Designing a minibinder for inosose dehydratase

How can a small protein satisfy backbone hydrogen bonds while also covering the greasy side chains around them? That is the problem at this site on inosose dehydratase from Pseudomonadota, where strands lie beside helices bearing aliphatic and aromatic residues.

Target sequence: MLIITIMGTVIESAEDVDNLMTHTGDEVGLLLDTGHLTFAGADPLAVAQRWASRINHVHCKDVRADVLADVKNRKTSFLDAVLSGVFTVPGDGCVDYPPIMRLLKEHDYQGWLVVEAEQDPAIAHPLTYARLGYNNLSRLARDAGLI

Starting binder, 78 residues: QNVKIPVIVIWRDPENGTYYIVVIFKLPDDDLIIVEVTVSDDDDDDEVEVYVYDDDDDDDIEVEVDVDDDEIEIEVEV

Here is the predicted structure of the unmutated complex.
Amino acid sequence: MLIITIMGTVIESAEDVDNLMTHTGDEVGLLLDTGHLTFAGADPLAVAQRWASRINHVHCKDVRADVLADVKNRKTSFLDAVLSGVFTVPGDGCVDYPPIMRLLKEHDYQGWLVVEAEQDPAIAHPLTYARLGYNNLSRLARDAGLI
Amino acid sequence: QNVKIPVIVIWRDPENGTYYIVVIFKLPDDDLIIVEVTVSDDDDDDEVEVYVYDDDDDDDIEVEVDVDDDEIEIEVEV
């Protein structure tokens, strides 16, 4: 079962993840969203390391660091951040995927590894970015031995 | 070999806030499954539309959409 979570106004922080995972049992899995964590100021690798045995979904949403810095300085809305191009496909941003992929391999991860793009189609052509993200994530996963 | 890499494209209409979500599964051989979800954020009621394309016509695909104040959750059983 593939699970997709789209947040409109609330961004999941590392503290939010820690509170959820600490107050739930092993039957509750973690959806690791690298883009949302980075947007919230967290380190996706640190979160993944802490909860590695409970990760059952990985959404590889990448982040453009220069746009993120501008968003934080201006305190723009989440929608305005998306429209400004803060999120992109894996490999096209600042998220450091190789150590995350190695961590997943070390824990024998068998779940979903999702190319996710949340972008304005007027400036980010969907097919072009889908292919870029798929090619990048497939390479990253292959290099780590996940595929 | 066991890891699956679907593609999810999400965009939001800047004029009305409508979400468009497209989930693409490229299965082995030539099977293609596309799930398209539209969530309208009009001033009436939220409106959810779901379209499923399955080129081998296998009826095992189930989609559940849950719209909350601050999030949309979509579950796809393939």

All structures and binding changes here come from computation, not measurement. Each trial alters the parent sequence, meaning the best design so far. Residues belong to the binder unless labelled as the target's.

1. Q1 grazes target L146, while K4 lies against target W112 and pairs with the backbone of target L113. Does Q1V+K4Q raise, lower or preserve binding? Prediction: It lowers it sharply. The model finds no reliable placement for the binder, so neither substitution can be singled out.

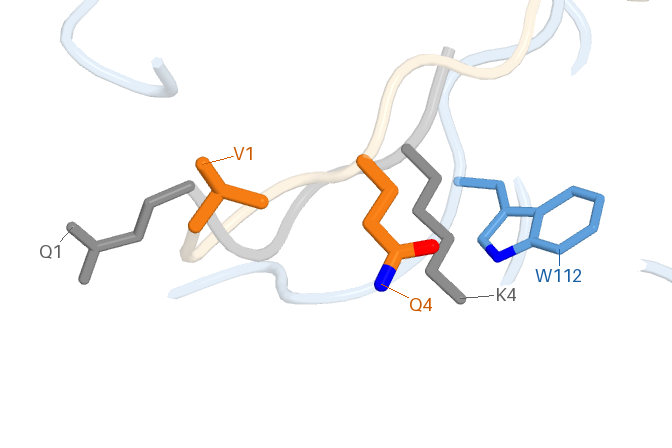
Q1V+K4Q near target W112, with old side chains gray, new ones orange and target residues blue. Here and below, any dashes link polar atoms that lie close in one sampled model; the discussion ignores those that don't recur across predictions.

2. I8, in the first strand, rests on target I4 and V114. What does I8V do to affinity? Prediction: It raises it, and V8 enters the parent sequence. Valine keeps those contacts and the backbone bonds to target V115 and A117, and adds target E116. The smaller branched side chain may fit more easily.

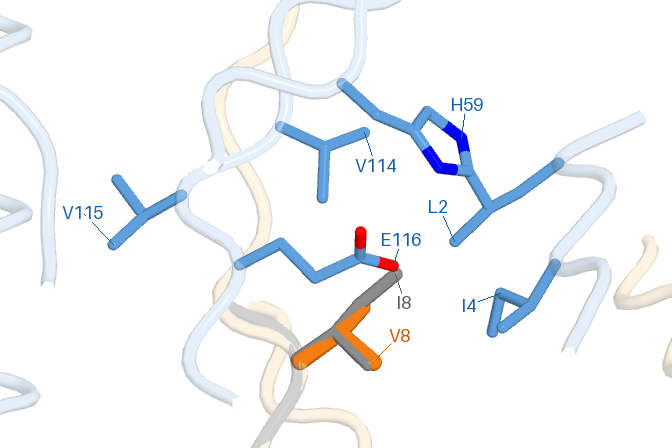
I8V among target I4, V114, V115 and E116.

3. Further along, V9 brushes target A117 and P126; I10 contacts target I6, E116 and E118; and W11 covers target L83 and Q119 through P121. Is V9I+I10Y+W11F a gain, a loss or neutral? Prediction: A gain, carried forward. I9 reaches target helix residues P126, Y129 and A130, Y10 hydrogen-bonds to target K61 and E118, and F11 adds target V82. Both packing and polar bonds may contribute.

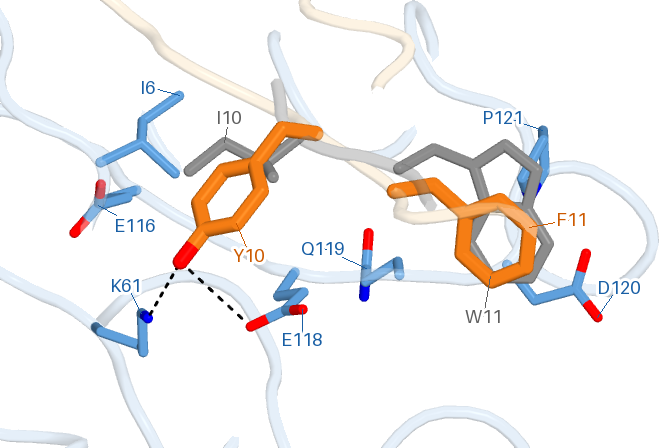
I10Y+W11F with target K61, E118, Q119 and P121.

4. P6 sits against target L2, W112 and V114, V7 against target V115 and A130, and sixth-strand E71 against target T5 and M7. Is P6L+V7F+E71Q an upgrade or a downgrade? Prediction: A severe downgrade, with no dependable model of the complex. Larger side chains at 6 and 7 may crowd the strand pairing, though E71Q could also matter.

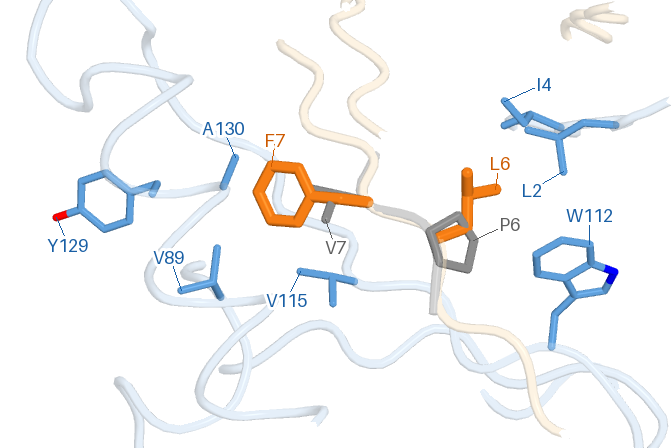
P6L+V7F near target L2, W112, V115 and A130.

5. V7, again, touches target V115 and A130. Does V7S strengthen, weaken or preserve binding? Prediction: It roughly preserves it, and the parent sequence stands. Serine keeps both contacts. Elsewhere I24 gains target L127 while I9 loses target Y129 and A130, perhaps an even trade.

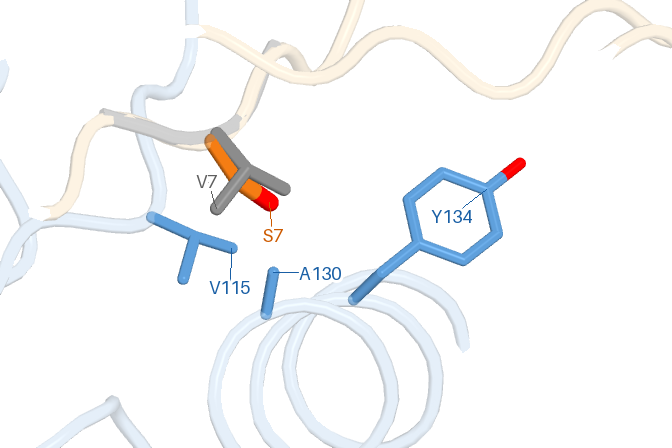
V7S beside target V115, A130 and Y134.

6. Q1 skims target Q110, P6 contacts target L2, W112 and V114, and second-strand I24 just reaches target L127 and A130. How does affinity respond to Q1S+P6A+I24L? Prediction: It rises, and all three are kept. S1 hydrogen-bonds to the backbone of target L146, and L24 settles on target A130 and Y134. A6 adds a backbone bond to target L113, plausibly through the amide hydrogen that proline lacks, although its share of the gain is unknown.

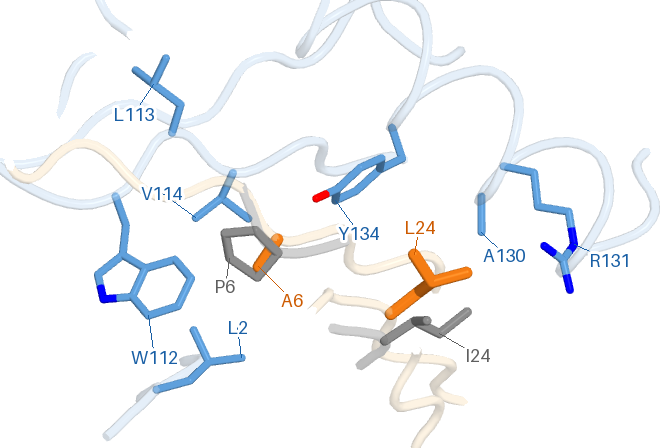
P6A+I24L with target W112, L113, A130 and Y134.

7. I72, in the sixth strand, pairs with the backbone of target I6. Should we call I72V a gain, a loss or neutral? Prediction: A large loss. The backbone bond survives and Y20 gains target P126, so the contacts do not explain the result.

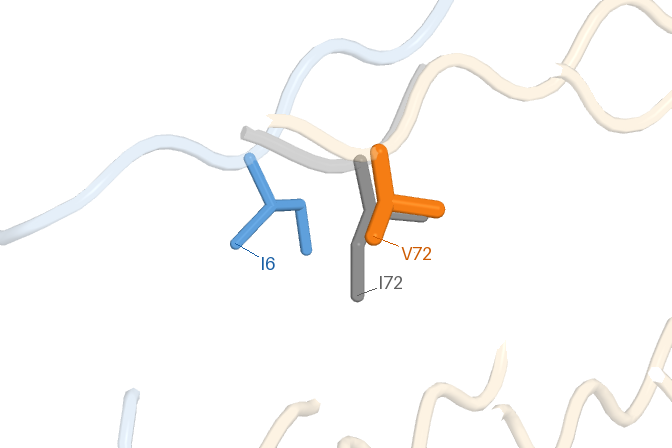
I72V next to target I6.

8. K4 lies on target W112, L24 on target A130 and Y134, and E77 grazes target M1. Would K4L+L24I+E77P upgrade or downgrade binding? Prediction: A steep downgrade. L4 keeps lysine's contacts, but residue 24 loses target Y134, and I34 loses target L127. Reduced helix packing, the lost lysine charge or a proline in the sixth strand could each be responsible.

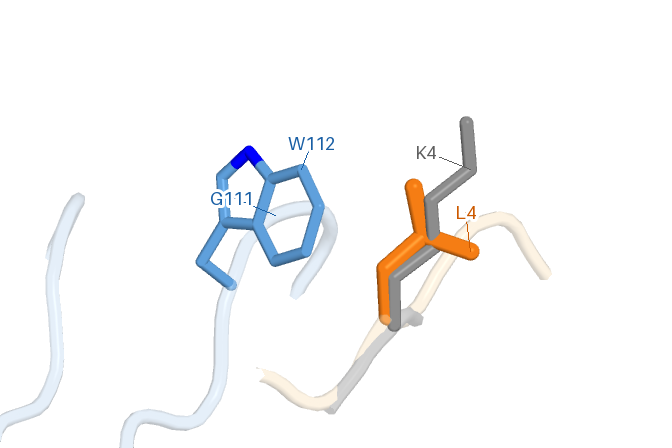
K4L beside target G111 and W112.

9. V7 now contacts target V115, A130 and Y134, while fourth-strand D54 has no lasting contact with the target. Does V7S+D54T raise, lower or preserve binding? Prediction: It raises it, giving a new parent sequence. S7 hydrogen-bonds to the backbone of target A130, Y10 recovers a bond to target K61 lost in trial 6, and T54 stays off the interface. Since V7S alone is neutral in trial 5, the gain may depend on D54T or the changed parent sequence.

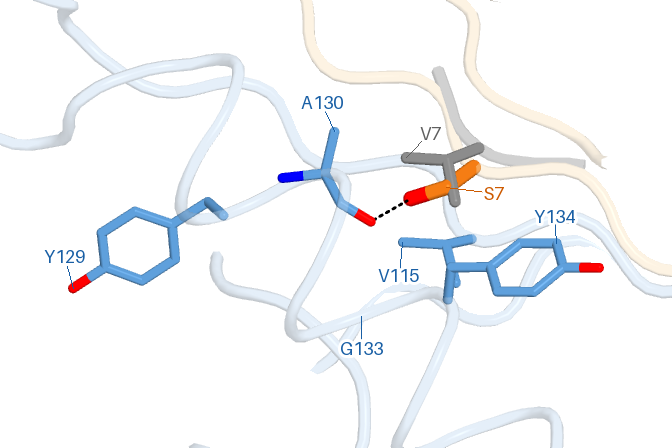
V7S among target V115, Y129, A130 and Y134.

10. V23, in the second strand, only skims target L2 and I4. What does V23I do to affinity? Prediction: Nothing meaningful, so V23 stays. Isoleucine touches the same residues just as lightly, suggesting that its extra carbon buries little.

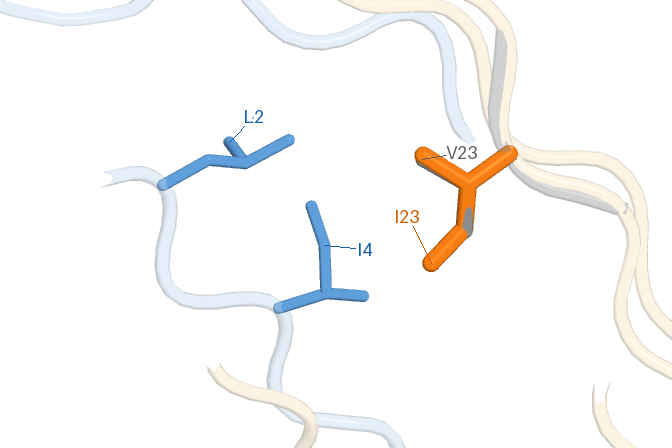
V23I near target L2 and I4.

11. L32, in the third strand, brushes target R131. Does L32E count as a gain, a loss or neutral? Prediction: Neutral, and it is not kept. E32 forms a salt bridge with that arginine, but the cost of drawing both charges away from water may cancel the attraction.

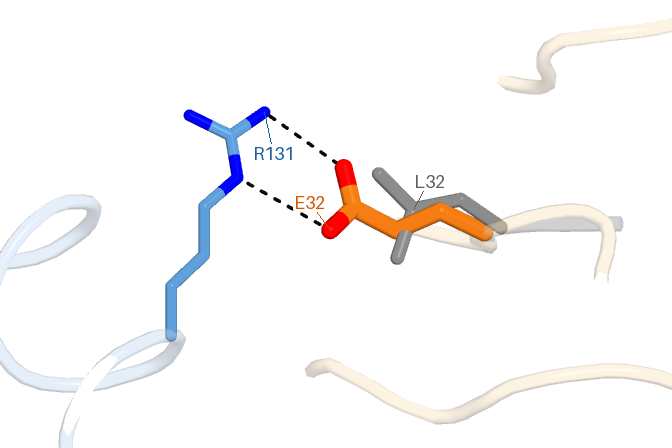
L32E beside target R131.

12. Third-strand D30 and loop residue D59 make no persistent target contact, and I72 pairs with target I6. Is D30G+D59V+I72V a step up or down? Prediction: Neither; a sideways move that leaves the parent sequence unchanged. V72 keeps the backbone bond. The contacts do not reveal why I72V is tolerated here and costly in trial 7.

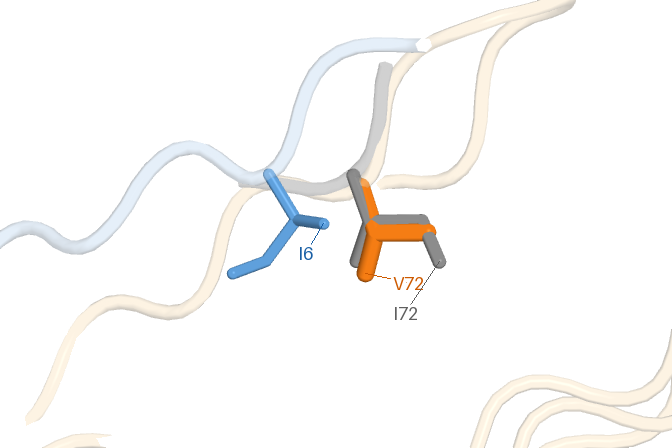
I72V with target I6.

13. V3 nestles among target Y109, L113, L146 and I147, I5 meets target Y134, L137 and S138, and I74 pairs with target I4. Does V3L+I5M+I74Y strengthen, weaken or preserve binding? Prediction: It weakens it greatly. M5 keeps its partners, but L3 loses target Y109. Backbone bonds from residue 74 to target I4 and from N2 to target G111 disappear, suggesting that the new side chains disturb both paired strands.

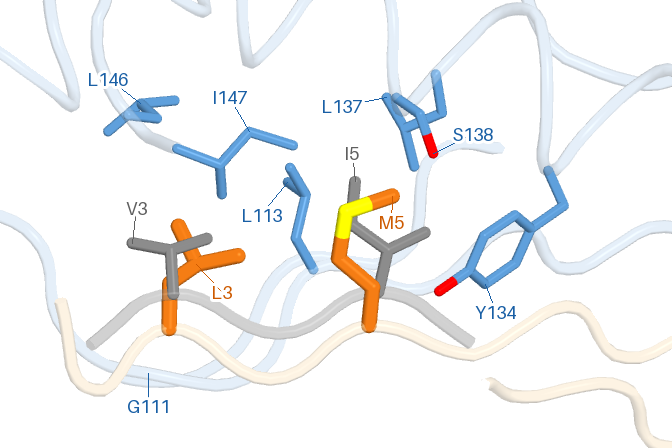
V3L+I5M among target L113, Y134, L137 and L146.

14. K4 leans on target W112, and loop residue P14 on target L79. What happens to affinity with K4I+P14Y? Prediction: It falls. Both new residues keep the old contacts, though I21 loses target I6. Every variant replacing K4 fares worse, hinting that lysine matters, but none changes it alone.

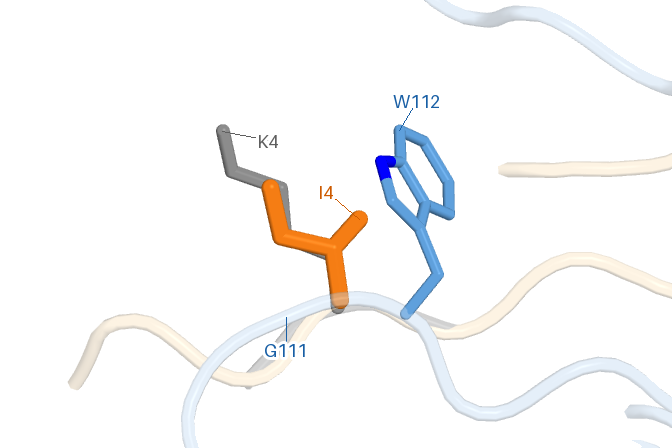
K4I next to target G111 and W112.

15. A6 touches target L2 and W112, S7 bonds to target A130, and E71 contacts target T5 and M7. Is A6V+S7A+E71D a gain, a loss or neutral? Prediction: Neutral, so the parent sequence stands. V6 adds target V114, while A7 lacks serine's hydrogen bond, D71 loses target T5 and Y10 loses target K61. Added packing may offset these losses.

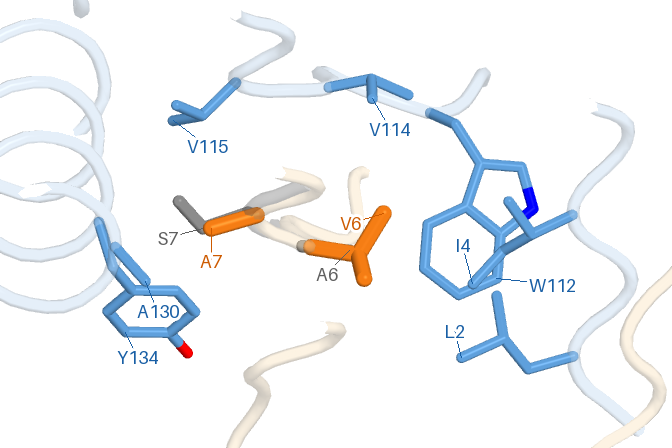
A6V+S7A with target L2, W112, V114 and A130.

16. L24 lies along target A130, R131 and Y134, K26 on target Y134, and E71 on target T5 and M7. Is L24Y+K26M+E71L an upgrade or a downgrade? Prediction: Neither, and it is not adopted. Y24 adds target L127, while M26 and L71 keep the old contacts, suggesting that charge is dispensable at those two positions.

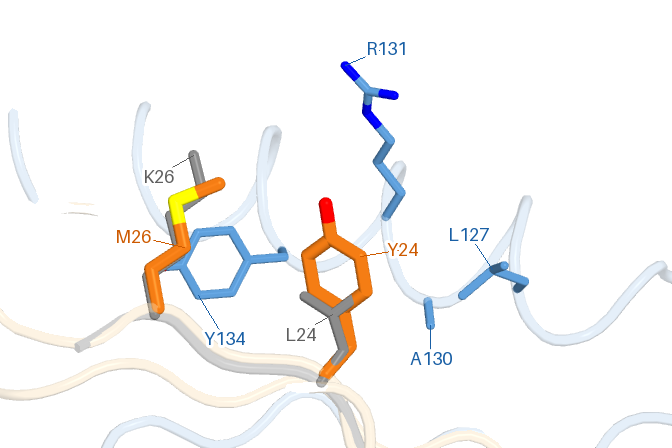
L24Y+K26M beside target L127, A130, R131 and Y134.

The best design comes from trial 9 and is predicted to bind far better than the start, with a confidently modelled interface. It carries Q1S+P6A+V7S+I8V+V9I+I10Y+W11F+I24L+D54T.

Final sequence: SNVKIASVIYFRDPENGTYYIVVLFKLPDDDLIIVEVTVSDDDDDDEVEVYVYTDDDDDDIEVEVDVDDDEIEIEVEV

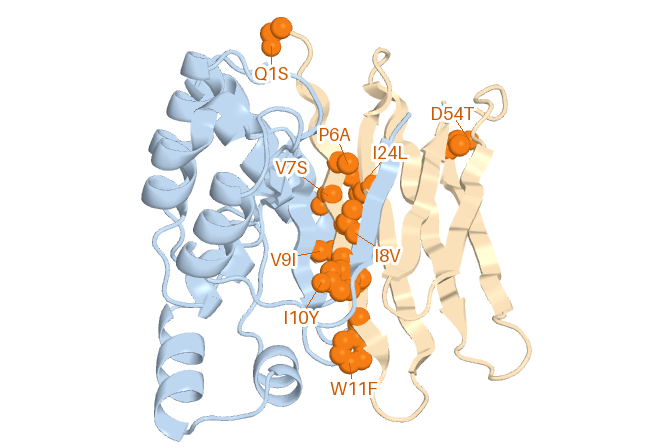
The final complex, with the target pale blue, the binder pale orange and side chains that differ from the start as orange spheres.

What, then, does this target want? The predictions favor backbone pairing along two stretches: binder residues 2 to 10 with target G111 to Q119, and binder residues 70 to 76 with target G8 back to L2. In the first, they favor branched hydrophobics at 3, 5, 8 and 9, lysine at 4, and small residues at 6 (alanine or valine) and 7 (serine or alanine). Tyrosine at 10 reaches charged target side chains, phenylalanine at 11 covers a largely nonpolar patch, and leucine or tyrosine at 24 lies on the target helix. Most of these preferences come from grouped substitutions and remain inferences.

The predictions caution against combined bulk at 6 and 7 or at 3, 5 and 74, against replacing K4, and, depending on context, against shortening I72. They offer no clear reward for an added salt bridge at 32 or a slightly larger side chain at 23.